Substitutions in a Minibinder against an Anaerolineae DUF385 Protein

The surface covered by the binder was a largely helical, hydrophobic face of a DUF385 domain-containing protein from an Anaerolineae bacterium, bordered by loops and charged side chains. All structures were predicted, and every verdict on binding was computed from their interfaces rather than measured.

Target sequence: MCVLVPITGTPYTEIMVQIYSEKVTHNLMSDQTPSTSQRPPAWLFKNIVNPIMKTILRSPLHGLLSNGLIILSFKGSKSGKVFSTPVAYHHLDAKTLMVMTRSTWWKNFSRGETVTVRLKGQVYQGTPSITLDNEVVWGHISGFLAEHHNPRRVGIMVAPDASPAEIRQAAADMLAITIALK

Starting binder, 68 residues: DDEFDEFSVVIKSDNAKEYASIVGDTFLDNGASPSVAESIKSMSASEFKSFLRSVYNRAKAYERELAQ

This is the structural model for those sequences.
């Protein structure tokens, strides 16, 4: 018989046990295997994937995602409503984050309006600066890839054996946002 | 509450496996372990909805603790 029916475990509890077990055994080598799946359709990402990721990032389970994702919040320039989106990031230094994106919501803070960042379970205010210069943006992408070796972590969907030139071409429409945390 | 109700309505028995798979792959792409991703991807429709509700409820509780 031997197979236990997990009557006591919710999927949440089982996931938490796996995370803690693997953090004990997988210290510094955890981001090695890139996914081969295609990018989800935009509507699925907006309506299912993003809400799930925001929920996790706002929970004690944020460690599942918070090494790679923040929640960026800002006021819409027309509506005045607060919008929140999960975005990939990395540190340029201890108080400066870099975000690379193709999205247009950056226009809501293009004059350096203060944004809110949820980073690893903590909430910060930040001053954004937008860079559209292709050479500067590529410099940031190159720096990230030298450390992580996975273009999909910043939304660049290429084959696993893509050349640097192919990666640069796939990223040609990206921009960089640096966020100076207060 | 409104956000959870909104996306829980979209998740049905005929699409839950696809959505769980996409969520698991997203986790993998963002640094979660393969075993965590596989646990999510193997969920039934009812398990996946239960998982999402549990995460949502814990996130709301966590936000209240931080605000206090």
């Amino acid at each position: 018989m031997c197979v236990l029916v997990p009557i006591t475990g919710t999927p949440y509890t089982e996931i938490m046990v796996q995370i803690y077990s693997e953090k004990v055994t997988h210290n510094l080598m955890s981001d090695q295997t890139p996914s081969t799946s295609q990018r989800p359709p935009a509507w699925l990402f907006k309506n299912i994937v993003n809400p799930i990721m925001k929920t996790i990032l706002r929970s004690p389970l944020h460690g599942l995602l918070s090494n790679g994702l923040i929640i960026l919040s800002f006021k819409g320039s027309k509506s005045g409503k607060v919008f929140s989106t999960p975005v990939a990031y990395h540190h340029l230094d201890a108080k400066t984050l870099m975000v690379m994106t193709r999205s247009t919501w950056w226009k809501n803070f293009s004059r350096g309006e203060t944004v809110t960042v949820r980073l690893k379970g903590q909430v910060y205010q930040g001053t954004p600066s937008i860079t559209l210069d292709n050479e500067v943006v590529w410099g940031h992408i190159s720096g990230f890839l030298a450390e992580h070796h996975n273009p999909r972590r910043v939304g660049i969907m290429v084959a696993p054996d893509a050349s640097p030139a192919e990666i640069r071409q796939a990223a040609a429409d990206m921009l960089a946002i640096t966020i100076a945390l207060k | 509450d409104d956000e959870f109700d909104e996306f829980s309505v979209v998740i049905k028995s005929d699409n839950a496996k696809e959505y769980a798979s996409i969520v698991g792959d997203t986790f993998l792409d963002n640094g979660a372990s393969p075993s965590v991703a596989e646990s999510i991807k193997s969920m039934s429709a009812s398990e996946f909805k239960s998982f999402l509700r549990s995460v949502y409820n814990r996130a709301k509780a966590y936000e209240r603790e931080l605000a206090q």

Helices 1, 2 and 4 of the binder lay against the target stretch from L44 to L65. Helix 4 also reached target P11, Y12 and I15, while helix 3 hydrogen-bonded to target Q18 and E22. Each mutant was made from, and compared with, the best design so far, termed the template. Residues below belong to the binder unless assigned to the target.

1. V10I+T26Y+R58E ranked far better than the starting design and became the template. In helix 1, I10 kept the contact with target I48 and added I52. In helix 2, Y26 retained target V49 and M53 and extended to F45, while E58 in helix 4 touched target P60 as well as Y12. Fuller coverage of hydrophobic surface was a plausible cause, but no single substitution could be credited.

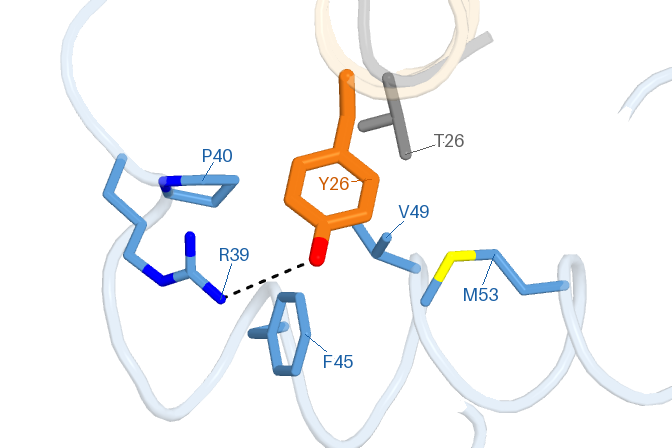
T26Y near target F45, V49 and M53, with the old side chain gray, the new one orange and target residues blue. Only one of the repeated predictions is pictured each time, with dashes for its possible hydrogen bonds; a bond that most other predictions lack is treated as absent in the text.

2. With Y19W, predicted affinity was far lower. The helix 2 tyrosine had rested on target L44 and I48; tryptophan kept both and added W43. Elsewhere, P34 lost target Q32 and E63 lost its packing against target R58, suggesting that the larger ring was accommodated at the expense of the overall fit.

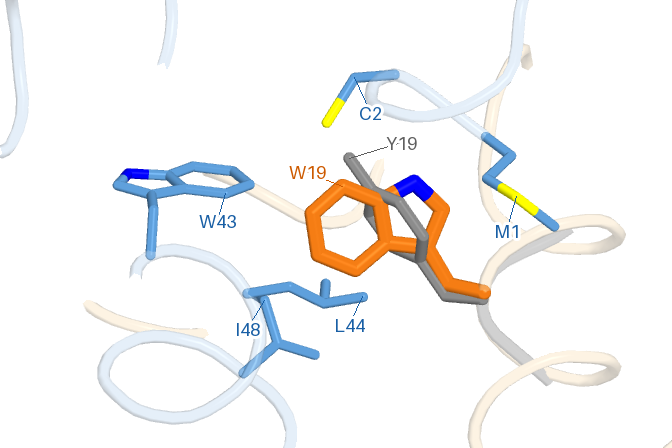
Y19W near target W43, L44 and I48, with the old binder laid onto the new pose.

3. Y19R ranked worse. Arginine still reached target I48 but not L44, and brought a charge to a hydrophobic patch. Together with the tryptophan result, this implied that the site suited an uncharged ring of about tyrosine's size.

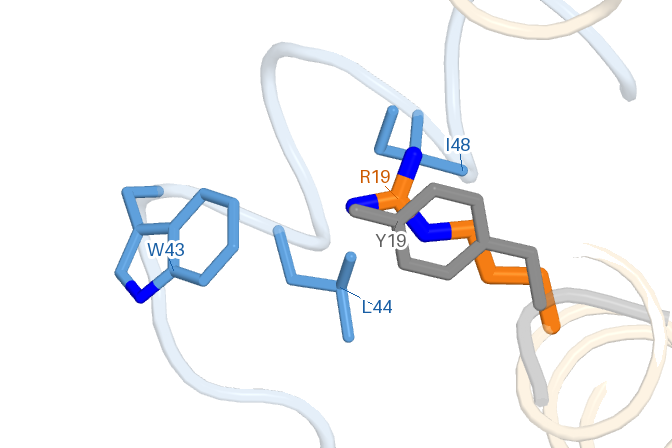
Y19R beside target W43, L44 and I48.

4. F27M increased predicted affinity and was carried forward. From helix 2, methionine touched the same target residues as phenylalanine: M53, I56, L64 and L65. Elsewhere, V36 and M43 lost target I15, and S39 lost its hydrogen bond to target Q18. The contacts therefore did not explain the gain, although a flexible chain may have fitted this hydrophobic cluster more easily than a rigid ring.

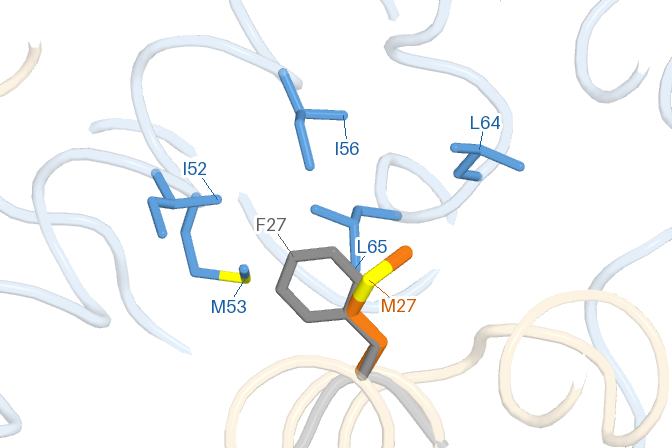
F27M among target I52, M53, I56, L64 and L65.

5. D1P ranked about level with the template, which was retained. Neither residue at the amino terminus engaged the target consistently. A hydrogen bond from D29 to the backbone of target S35 disappeared without evident cost.

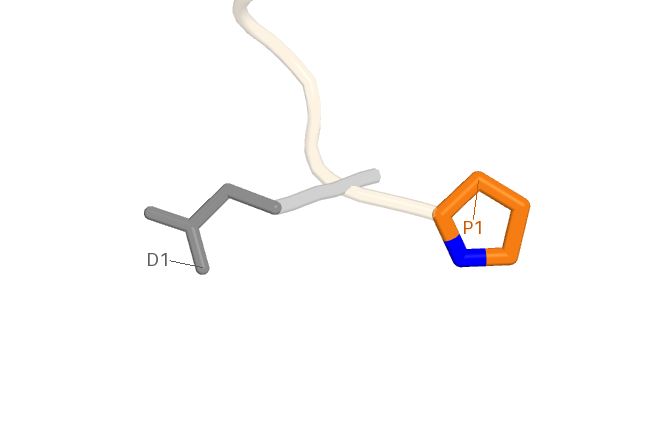
D1P, with the old binder laid onto the new pose and no target residue near enough to draw.

6. Predicted affinity was essentially unchanged by S39A. The helix 3 serine had only grazed target L4 and Q18, and alanine made no lasting contact, so the hydroxyl appeared dispensable.

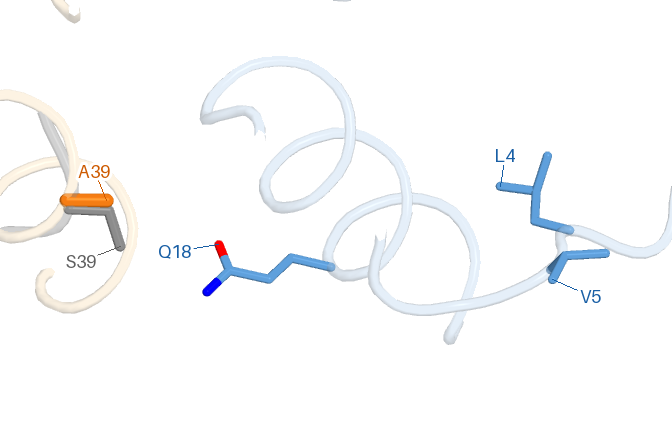
S39A near target L4, V5 and Q18.

7. The modelled interface deteriorated severely with Y19R+D25F+L28R, and the binder could no longer be placed reliably. In the template, these helix 2 positions had met target L44 and I48, S37, and S35, respectively. Y19R had been unfavorable alone, but the shares of the other substitutions remained unknown.

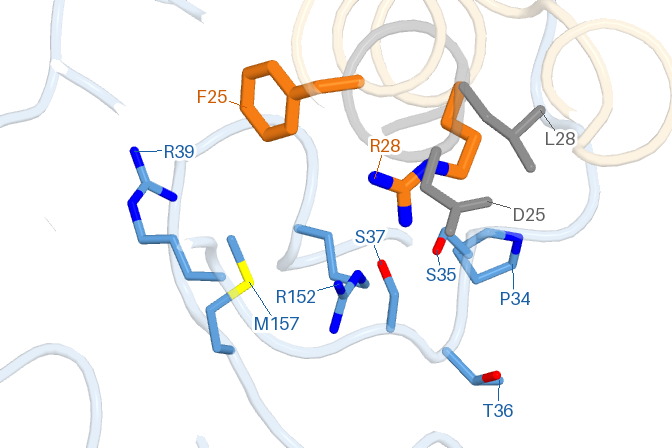
D25F and L28R near target S35, S37 and R152, with the mutant laid onto the earlier design's pose.

8. L52I was expected neither to help nor to hurt. Both isomers, in helix 4, lay against target I52, which apparently tolerated either branching pattern. The hydrogen bond from S39 to target Q18 reappeared, without evident benefit.

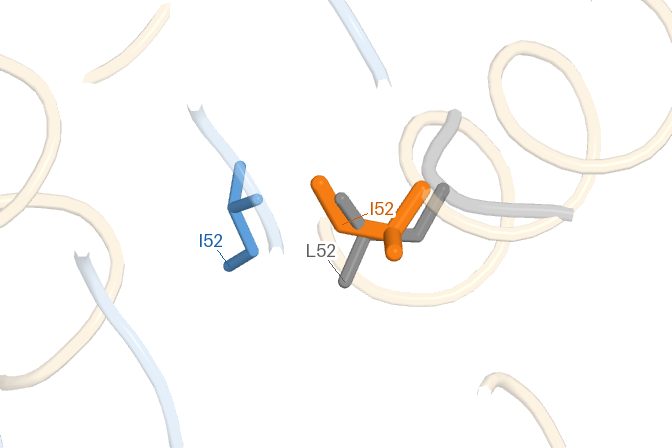
Binder L52I against target I52.

9. S35V left the ranking much as it was. The helix 3 serine had hydrogen-bonded to target Q18 and E22, whereas valine simply leaned on Q18. Either those bonds contributed little, or the new packing offset their loss.

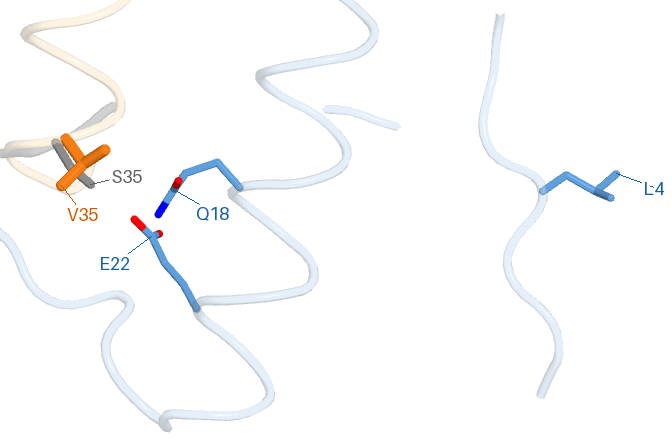
S35V beside target L4, Q18 and E22.

10. Predicted affinity decreased sharply with V23Y. Valine in helix 2 had touched only target I52; tyrosine added V49 and M53 and hydrogen-bonded to the V49 backbone. N30 gained contacts with target L65 and G68, but I22, D25 and M27 lost target L44, S37 and M53, respectively. The bulky ring probably displaced the helix, so that its additional contacts came with a poorer overall fit.

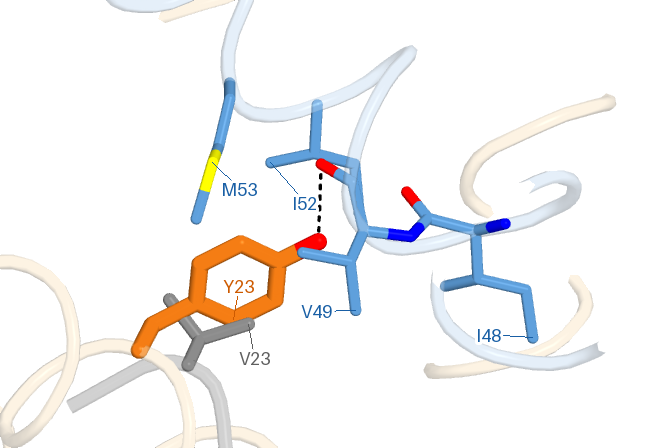
V23Y among target I48, V49, I52 and M53.

11. E6L made little difference to predicted affinity. Glutamate in helix 1 had brushed target P51, and leucine settled against both N47 and P51. The added packing may have been too peripheral to matter.

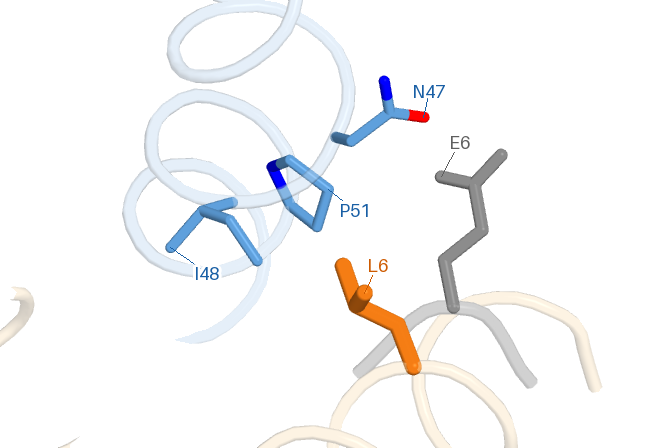
E6L near target N47, I48 and P51.

12. I22R ranked about the same as the template. Isoleucine in helix 2 had contacted target P40 and L44, and arginine kept only L44. Its aliphatic stem presumably supplied enough packing while the charge remained exposed to solvent.

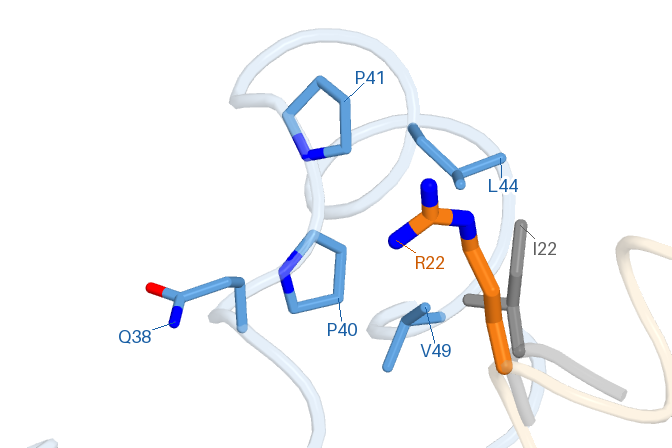
I22R near target Q38, P40, P41 and L44.

13. The modelled interface was no better or worse for D2W. Aspartate at the start of helix 1 had no persistent partner, whereas tryptophan reached target P51. As at position 6, more hydrophobic contact with this proline brought no apparent return.

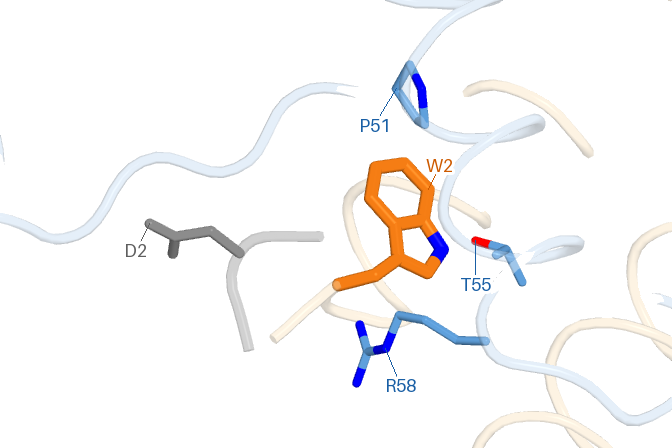
D2W near target P51, T55 and R58, with the old binder laid onto the new pose.

14. With S39L, predicted affinity held steady. Leucine turned a marginal contact into packing against target I15 and Q18, and I40 also reached target I15, but S35 lost its hydrogen bonds to target Q18 and E22. Since serine, alanine and leucine all ranked alike, position 39 seemed permissive.

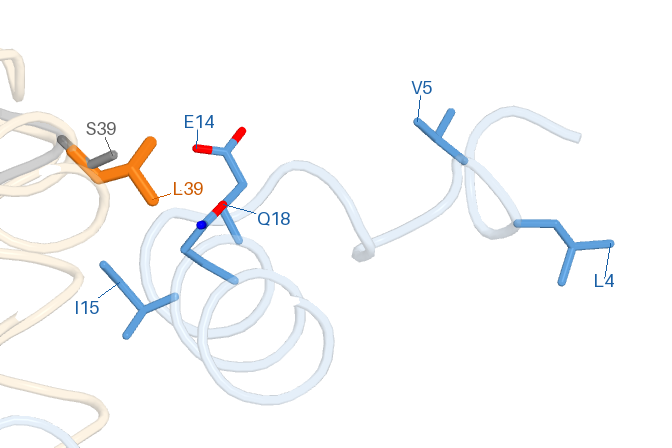
S39L near target L4, E14, I15 and Q18.

15. E3Y+S54T+A59V lowered predicted affinity. In helix 1, E3 had formed salt bridges with target K54 and R58, whereas tyrosine found no regular partner. In helix 4, T54 still touched target Y12, and V59 added target T55 to R58 and S59. Contacts from S35 and V36 to target Q18 also lapsed. Loss of the charge pairing was a reasonable explanation, although the substitutions were not separated.

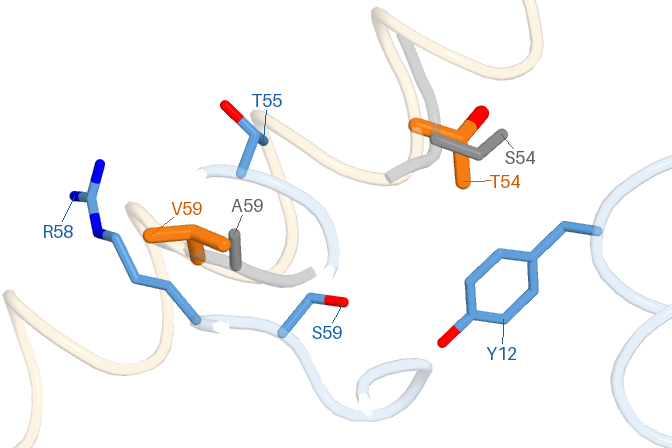
A59V and S54T near target Y12, T55, R58 and S59.

16. F48E was expected to hurt binding. The helix 4 phenylalanine had packed against target I52, and glutamate did not maintain that contact. Placing a charge here probably weakened the hydrophobic cover around I52, and perhaps the binder's own core.

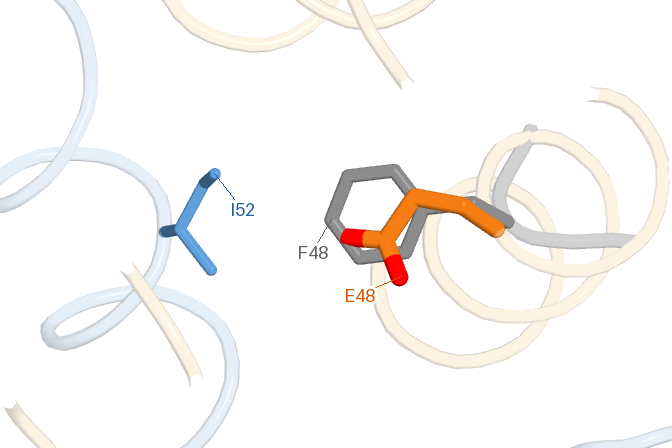
F48E beside target I52.

17. The modelled interface improved with F7L, which became the new template. Leucine in helix 1 preserved the contacts with target I52 and T55, while E3 gained packing against target R58 and Y62 reached target H62. The smaller side chain may have allowed the helices to settle more closely.

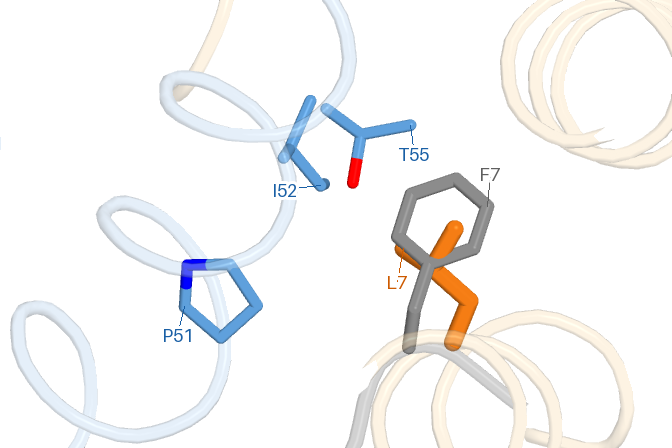
F7L against target P51, I52 and T55.

18. L7M+M27K+E47D ranked far worse, leaving the template in place. M7 kept target I52 and T55 and added P51, and D47 still touched target P11. K27, however, lost all of methionine's contacts with target M53, I56, L64 and L65, and the neighboring D25, L28 and D29 lost packing against target S37, S35 and R152. A charge facing the hydrophobic cluster was the likeliest cause, though it was not tested alone.

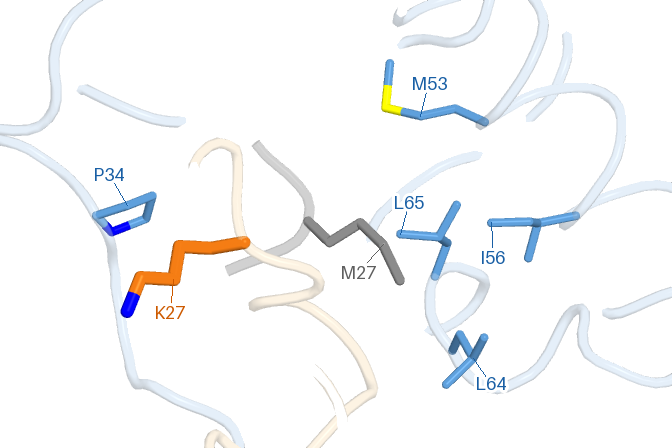
M27K near target M53, I56, L64 and L65.

The best design overall was mutant 17, which carried F7L+V10I+T26Y+F27M+R58E. It ranked far better than the starting binder, and its interface was predicted with confidence.

Final sequence: DDEFDELSVIIKSDNAKEYASIVGDYMLDNGASPSVAESIKSMSASEFKSFLRSVYNEAKAYERELAQ

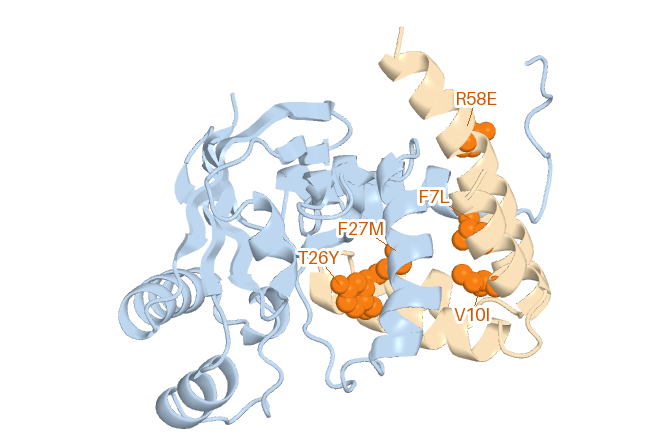
The final complex, with the target pale blue, the binder pale orange and side chains that differ from the start shown as orange spheres.

Taken together, the predictions favored well-fitted hydrophobic cover of the target from L44 to L65. Target I52 was central, surrounded by L7, I10, V23, F48 and L52. Leucine was preferred to phenylalanine at position 7, a small side chain to tyrosine at 23, and phenylalanine to glutamate at 48. Tyrosine at 19 suited target L44 and I48, and methionine at 27 suited the cluster of target M53, I56, L64 and L65. I10, Y26 and E58 were supported only as a group.

At the border, the best design retained salt bridges from E3 and E63 to target R58, from E63 to target R118 and from D29 to target R152, although none was tested in isolation. Positions 1, 2, 6, 22, 35 and 39 tolerated the substitutions tried without benefiting. The predictions argued against excess bulk at 19 and 23 and against charge at 19, 48 and probably 27, and they favored a close fit over additional contacts alone.